The target is the putative HNH nuclease YajD, from Eubacteriales.

Target sequence: MRIELFDAIKQGDTRKFYKSKEWLAKRSQIKIRDNNECQKCKRRGRYSKATCVHHKKHLKDYPELALTDDNLESLCDPCHNEEHPEKLIKKESSKKFINEERWE

Starting nanobody, numbered sequentially along the chain: QVQLQESGGGLVQAGGSLRLSCTYSGQIGDDYVFGWFRQAPGKERETVATIYLLFGTTQYADAVKGRFTISRDNAKDTVYLEMNSLKPEDTAVYYCASIPVTEDPRDEMNWGQGTQVTVSS

Modelled complex:
């Protein structure tokens, strides 16, 4: 990973990382690895299409694992929300940003 | 829009080799990830290998590392899976699939029809 992306993550500016080609390519590799399915739903015996790729160890705490395959899994929005219960307390966004990706 | 056609499957003895081909059509750039998958009877489909066409970066399932190689040939619009040191456990229908690299999280996978690989003991 480029040093500029690593430094941006450490400074709390993760937007640069999530917009990078390195992330978008890795996200697609993980989605195809996971058969474009939410992995938490699959473990529960259900099907749900993946809508994001989640860092198991949080990006800001473990920037060295930002592109590590074993630290990444595909999730749907509800399962992603379960991994971030602090975000569920704040306002429910009803915005219509159809193509906006949920980031970790 | 992207159409995928697998070829190169067949019957081979254990220890042998095969090369699978996935020919793609349509005007695609290098912002695609391709993968090979396999499904044995009574088992779930599993990922074998992936390649990001732009950077050439690859991933492999642990069960095939050191034996299988995924690669591409830009001139022929083809992604290959070279399979060496084949084992009976590698017997499966092998599928090629692709997904675009975009900011749009609603990507859909495109699948080929599959090609049978049978490894006799």
């Amino acid at each position: 990973m480029r040093i500029e992306l690593f430094d941006a993550i450490k400074q709390g500016d993760t937007r640069k990382f999530y917009k990078s080609k390195e992330w978008l390519a890795k996200r697609s590799q993980i989605k195809i690895r996971d058969n474009n399915e939410c992995q938490k739903c699959k473990r529960r015996g259900r099907y749900s299409k993946a809508t994001c790729v989640h860092h198991k160890k949080h990006l800001k705490d473990y920037p060295e694992l930002a592109l590590t395959d074993d630290n990444l899994e595909s999730l749907c929005d509800p399962c992603h929300n379960e991994e971030h219960p602090e975000k569920l307390i704040k306002k429910e966004s009803s915005k219509k940003f159809i193509n906006e990706e949920r980031w970790e | 829009q992207v159409q995928l056609q697998e070829s190169g499957g067949g019957l081979v003895q254990a220890g042998g080799s095969l090369r699978l081909s996935c020919t793609y059509s349509g005007q695609i750039g290098d912002d695609y990830v391709f993968g090979w998958f396999r499904q044995a009877p009574g088992k779930e489909r599993e990922t074998v290998a992936t390649i990001y066409l732009l950077f050439g970066t690859t991933q492999y399932a642990d069960a095939v590392k050191g034996r299988f190689t995924i690669s591409r040939d830009n001139a022929k619009d083809t992604v290959y899976l070279e399979m060496n040191s084949l084992k009976p456990e590698d017997t499966a229908v092998y599928y090629c699939a692709s997904i675009p690299v975009t900011e749009d999280p609603r990507d859909e996978m495109n699948w080929g029809q599959g090609t049978q690989v049978t490894v006799s003991s």

All structures and binding outcomes here come from computation, not from experiment.

## Variant 1

The binder changes are G to F at position 35, Y to N at position 52 and T to F at position 102. G35 grazes target I32, Y52 rests on target A25, and T102 makes a backbone hydrogen bond with target R27.

The variant ranks far lower than the starting design, which stays. No reliable pose emerges. The added rings may crowd the interface, or the tyrosine may be missed.

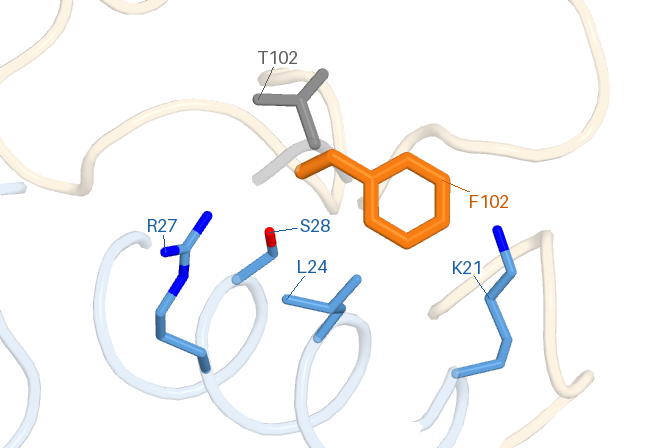
T to F at position 102, overlaid on the earlier pose near target K21, L24, R27 and S28, with the old side chain gray, the new one orange and target residues blue. In every panel, a dashed line is a polar contact in that particular model; the text follows the consensus of the predictions, so the two can differ.

## Variant 2

This variant changes D to E at position 31, E to Q at position 103 and E to D at position 108. Binder D31 and E108 form salt bridges with target K21 and K49, respectively, while E103 skims target K19, L24 and R27.

The modelled interaction gets weaker, so the changes are dropped. Both salt bridges survive, but binder T50 loses its hydrogen bond to target Q29. Keeping a charge pair may not suffice when side-chain lengths shift, though removing the charge at 103 could also matter.

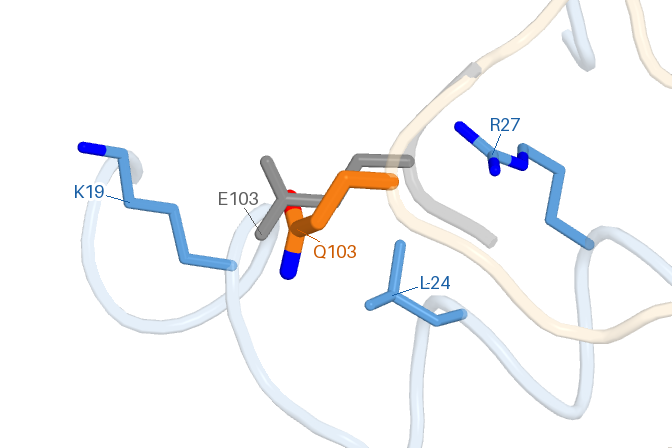
E to Q at position 103, with target K19, L24 and R27.

## Variant 3

Next come T to V at position 50 and R to K at position 106. Binder T50 hydrogen-bonds to target Q29 and lies against I32. Binder R106 hydrogen-bonds to target N99 and, through backbone, to K49.

The pair is expected to hurt and is not kept. V50, lacking a hydroxyl, hardly reaches target Q29, and K106 holds no lasting contact. Binder T57 and Q59 also lose contacts, so the cost may be spread over both loops.

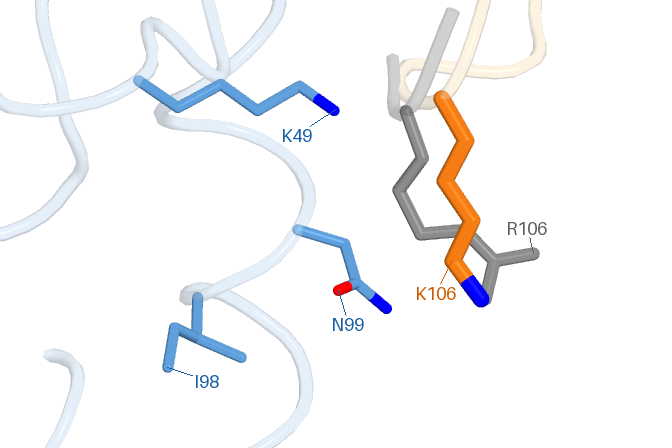
R to K at position 106, with target K49, I98 and N99.

## Variant 4

The changes are V to I at position 33 and I to L at position 51. Binder V33 sits against target S28, Q29 and I32, whereas I51 only brushes Q29.

By the model, this variant is less likely to bind, and it is set aside. Its pose is uncertain. Position 33 may fit the target helix too closely to accept another carbon, but the leucine could also be responsible.

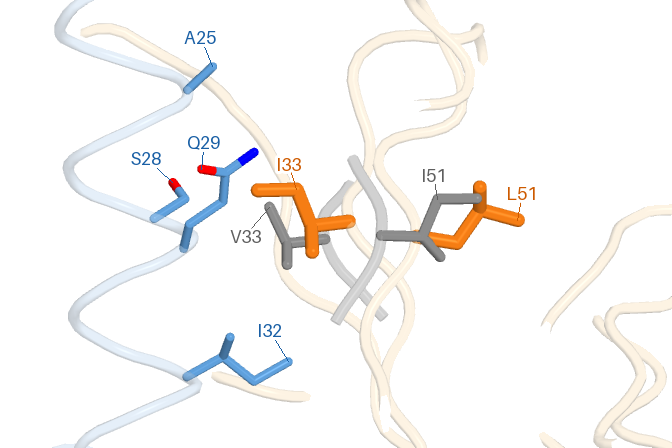
V to I at position 33 and I to L at position 51, with target A25, S28, Q29 and I32.

## Variant 5

Here the binder takes F to Y at position 34 and T to N at position 102. F34 is marginally in contact with target I32, and T102 has its backbone hydrogen bond with target R27.

The ranking is essentially unchanged, and the starting design remains the best so far. Both contacts persist, suggesting that position 102 can accept another small polar residue.

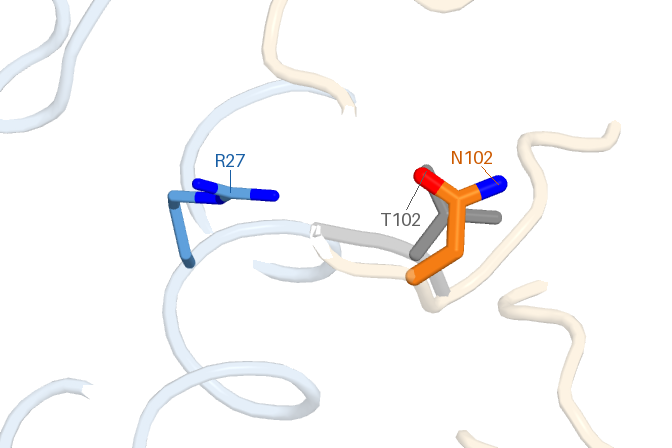
T to N at position 102, with target R27.

## Variant 6

The single change is D to L at position 31, in CDR1, where the aspartate pairs with target K21.

This variant ranks lower and is discarded. Leucine cannot form a salt bridge and finds no stable contact. Binder F55 also leaves target K21, and T50 loses its bond to target Q29. The charge pair probably helps hold this edge of the interface in place.

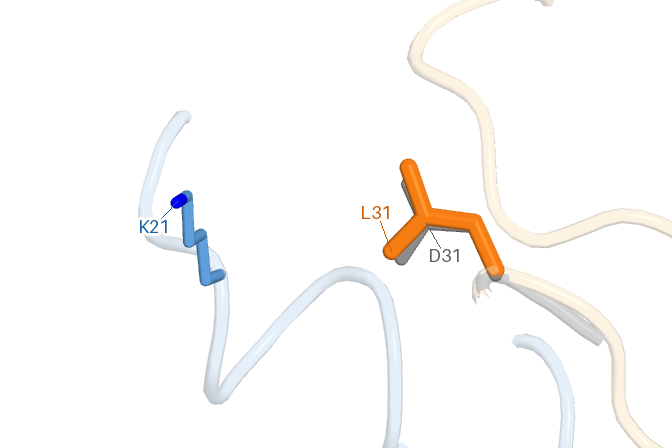
D to L at position 31, with target K21.

## Variant 7

This variant combines D to Y at position 31 with D to F at position 104. Binder D31 bridges to target K21, and D104 lightly touches target R27 and N99.

The modelled interaction gets much weaker, and neither change is retained. The model cannot place the binder with confidence. Losing the salt bridge plausibly contributes, as in variant 6, and a ring at 104 may add to the cost.

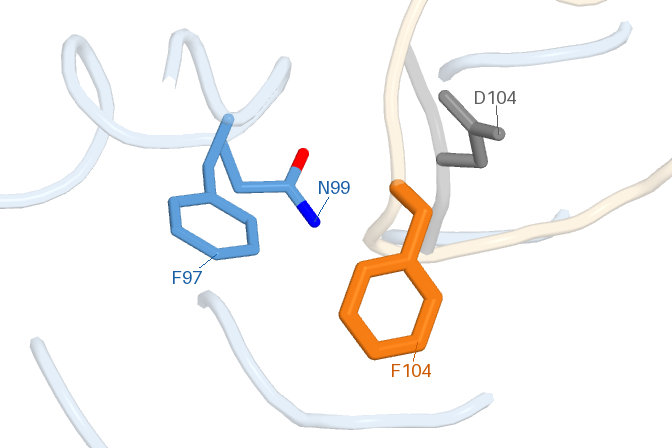
D to F at position 104, with target F97 and N99.

## Variant 8

Both changes lie in CDR3: T to F at position 102 and D to T at position 107. The original residues make backbone hydrogen bonds with target R27 and N36, respectively.

The variant is far less likely to bind, by the model, and is dropped. No dependable pose is found. F102 also appears in variant 1, which casts suspicion on a bulky nonpolar group there, though neither variant isolates it.

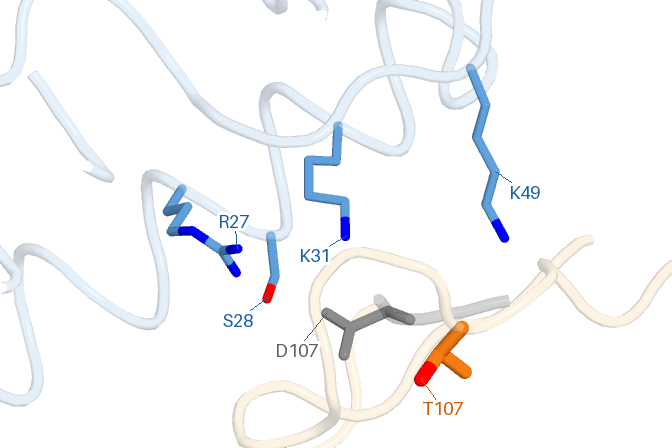
D to T at position 107, with target R27, S28, K31 and K49.

## Variant 9

The only change is D to K at position 107, the binder residue that has a backbone hydrogen bond with target N36.

It is expected to hurt, so D107 stays. The bond disappears, and the lysine just grazes target K31. A positive charge probably suits this spot poorly, since target R27 and K31 are also positive.

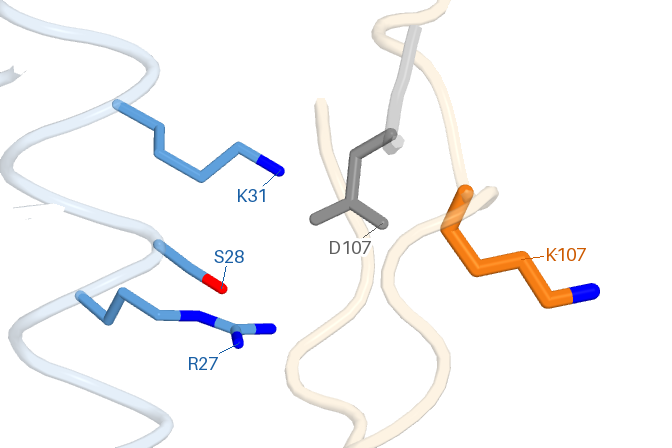
D to K at position 107, with target R27, S28 and K31.

## Variant 10

The changes are T to H at position 50 and T to S at position 102. Binder T50 bonds to target Q29 and touches I32, while T102 has the backbone bond with target R27.

The variant ranks higher and becomes the best design so far. H50 lies against target Q29 and I32 without the hydrogen bond, and S102 keeps the link to R27. Binder T47 gains packing and a backbone hydrogen bond with target I32, although T57 and Q59 lose contacts. A closer fit around I32 may explain the gain, but neither change can be credited alone.

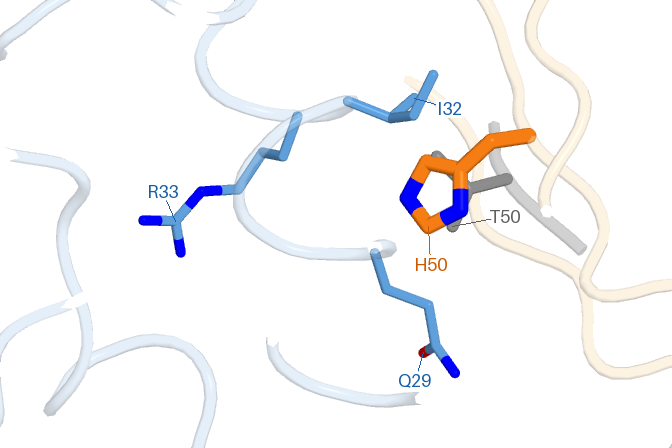
T to H at position 50, with target Q29, I32 and R33.

## Variant 11

Building on variant 10, this one changes S to V at position 102 and M to F at position 109. Binder S102 has the backbone bond with target R27, and M109 rests on target I32 and N36.

It ranks far lower than the best design so far and is not kept. With no trustworthy pose, contacts cannot explain the result. One possibility is that position 102 needs a polar side chain, which valine lacks.

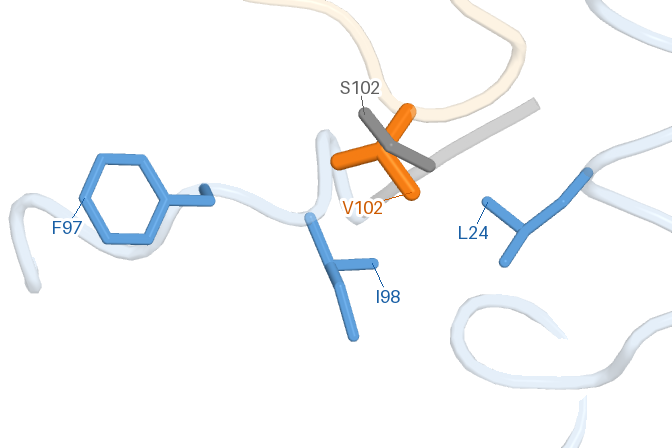
S to V at position 102, with target L24, F97 and I98.

## Variant 12

The change is Q to L at position 59, in CDR2. In the best design so far, the glutamine only just reaches target D69.

The modelled interaction gets much weaker, and Q59 stays. The pose becomes unreliable, which so slight a starting contact does not explain. The result shows only that leucine fares poorly among these particular neighbours.

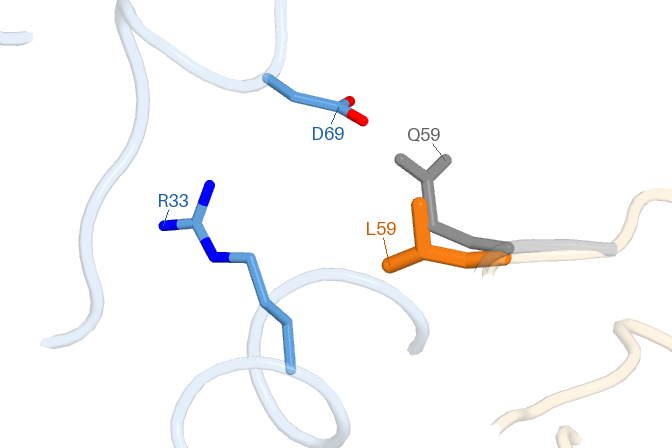
Q to L at position 59, overlaid on the earlier pose near target R33 and D69.

## Variant 13

This variant makes M to F at position 109 on its own. The methionine lies against target I32 and N36.

By the model, the variant is more likely to bind, and it becomes the best design so far. F109 covers target K31, I32, N35 and N36, and binder H50 gains contact with target R33. A broad ring seems to suit the place where the helix gives way to a loop. Variant 11 differs from this one only by V102, which points to valine as the problem there.

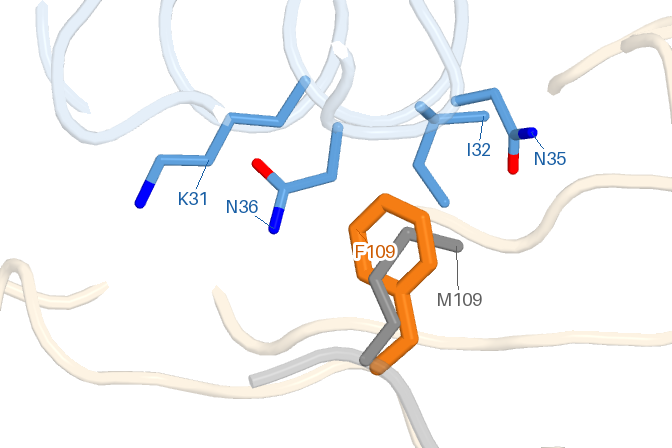
M to F at position 109, with target K31, I32, N35 and N36.

## Variant 14

With F109 in place, the change is G to N at position 35. This binder glycine sits at the fringe of target I32.

The change is expected to hurt badly and is dropped. The model settles on no clear pose. Together with variant 1, this suggests that glycine leaves room for the target, and that a residue with little contact is not necessarily free to change.

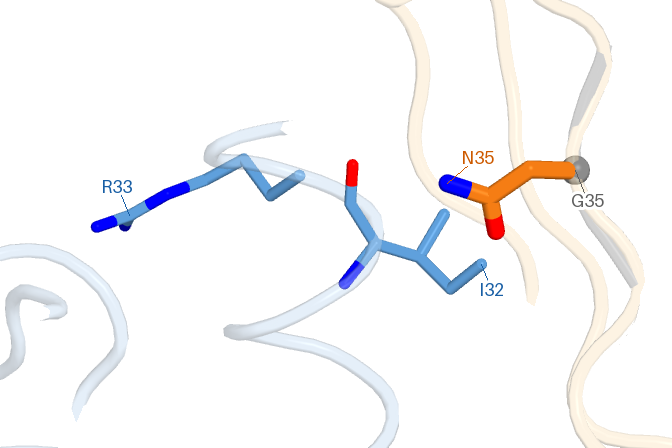
G to N at position 35, overlaid on the earlier pose near target I32 and R33.

## Variant 15

The change is P to N at position 100, in CDR3. The proline's backbone hydrogen-bonds to target S28.

This variant ranks far lower, so P100 remains. No convincing pose is predicted. Asparagine could in principle make the same backbone bond, so proline's contribution may lie in shaping the loop.

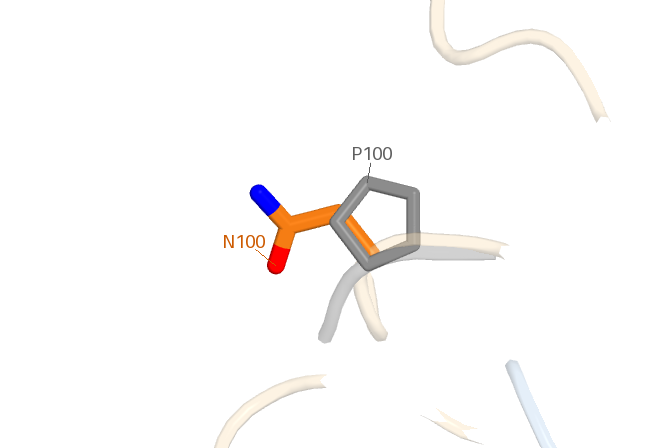
P to N at position 100, overlaid on the earlier pose, with no target residue near enough to draw.

## Variant 16

CDR2 receives H to S at position 50, L to G at position 54 and Q to L at position 59. Binder H50 lies against target Q29, I32 and R33, L54 has no lasting contact, and Q59 brushes target D69.

The modelled interaction gets stronger, making this the best design so far. S50 hydrogen-bonds to target Q29, L59 rests on Q29, R33 and D69, and G54 stays clear of the target. Binder T57 regains its backbone bond with target Q29, and F55 adds contact with target E22. Given variant 12, leucine's effect appears to depend on context. The smaller serine may make room for it, although G54 and F109 also differ between those variants.

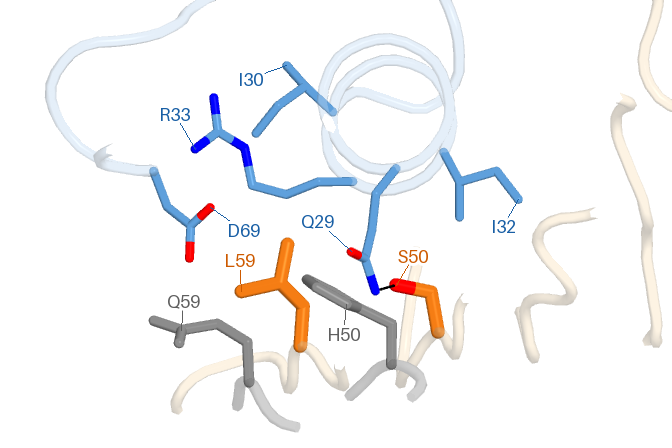
H to S at position 50 and Q to L at position 59, with target Q29, I30, I32, R33 and D69.

## Variant 17

Starting from variant 16, the changes are V to F at position 33 and E to D at position 108. Binder V33 touches target S28, Q29 and I32, and E108 pairs with target K49.

The variant is much less likely to bind, by the model, and is set aside. F33 additionally reaches target A25, while D108 keeps the salt bridge and bonds to target N36. However, binder D31, F37 and T47 lose packing contacts. The ring may displace its neighbours, though D108, also present in variant 2, could share the blame.

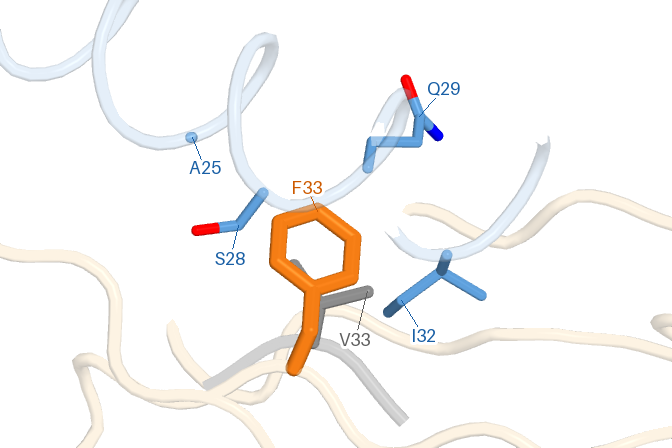
V to F at position 33, with target A25, S28, Q29 and I32.

## Variant 18

The binder takes V to A at position 33, I to T at position 51 and I to L at position 99. V33 touches target S28, Q29 and I32, I51 skims Q29, and I99 rests on target S28 and I32.

Together the changes are expected to hurt considerably, and none is kept. A33 reaches only target S28, T51 stays peripheral, and L99 adds target K31. Binder S50 loses its bond to target Q29. Alanine may underfill a space that valine fits, although position 33 is never changed alone.

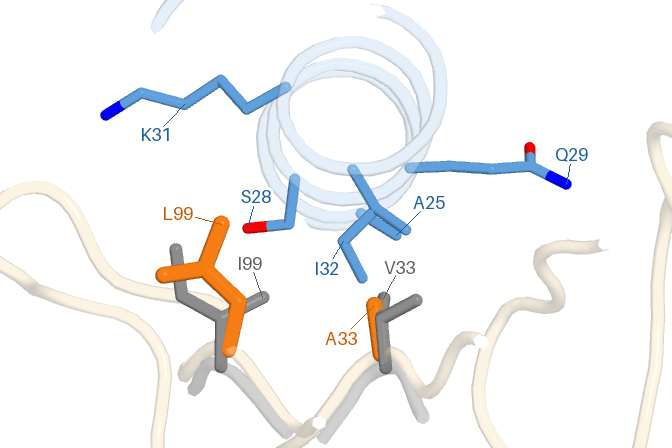
I to L at position 99 and V to A at position 33, with target A25, S28, Q29, K31 and I32.

## Variant 19

The changes are F to Y at position 34, I to F at position 51 and P to A at position 100. Binder F34 and I51 graze target I32 and Q29, respectively, and P100 makes the backbone bond to target S28.

The variant ranks lower and is dropped. All these contacts persist, so they explain little. Y34 is tolerated in variant 5, which makes a bulkier residue at 51 or a more flexible loop at 100 the likelier cause.

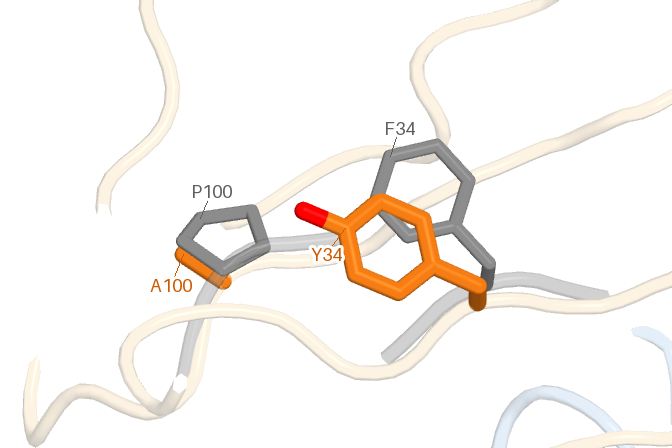
P to A at position 100 and F to Y at position 34, with no target residue near enough to draw.

## What the predictions favor

The best design overall is variant 16, which ranks far higher than the start and has a confidently predicted interface. It carries S50, G54, L59, S102 and F109.

Final sequence: QVQLQESGGGLVQAGGSLRLSCTYSGQIGDDYVFGWFRQAPGKERETVASIYLGFGTTLYADAVKGRFTISRDNAKDTVYLEMNSLKPEDTAVYYCASIPVSEDPRDEFNWGQGTQVTVSS

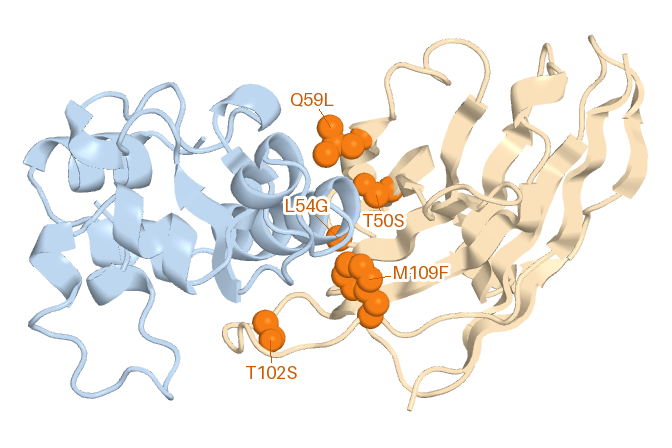
The final complex, with the target pale blue, the binder pale orange and side chains that differ from the start as orange spheres.

The predictions favor a close fit along the target helix from K21 to R33. Around target I32, they favor compact hydrophobic side chains at binder positions 33 and 99, glycine at 35 and an aromatic ring at 109, supported by framework F37 and T47. Near target Q29, serine at 50 and leucine at 59 do well as part of a combined CDR2 change.

At the edges, the favored design keeps acidic D31 and E108 opposite target K21 and K49. Its CDR3 backbone bonds to target S28 and R27, with proline at 100 and a small polar residue at 102.

The clearest things to avoid, each tested in isolation, are leucine at 31, asparagine at 35 or 100, valine at 102, lysine at 107, and leucine at 59 without the accompanying changes. Resizing V33 also looks unfavorable, though that evidence comes only from combined changes.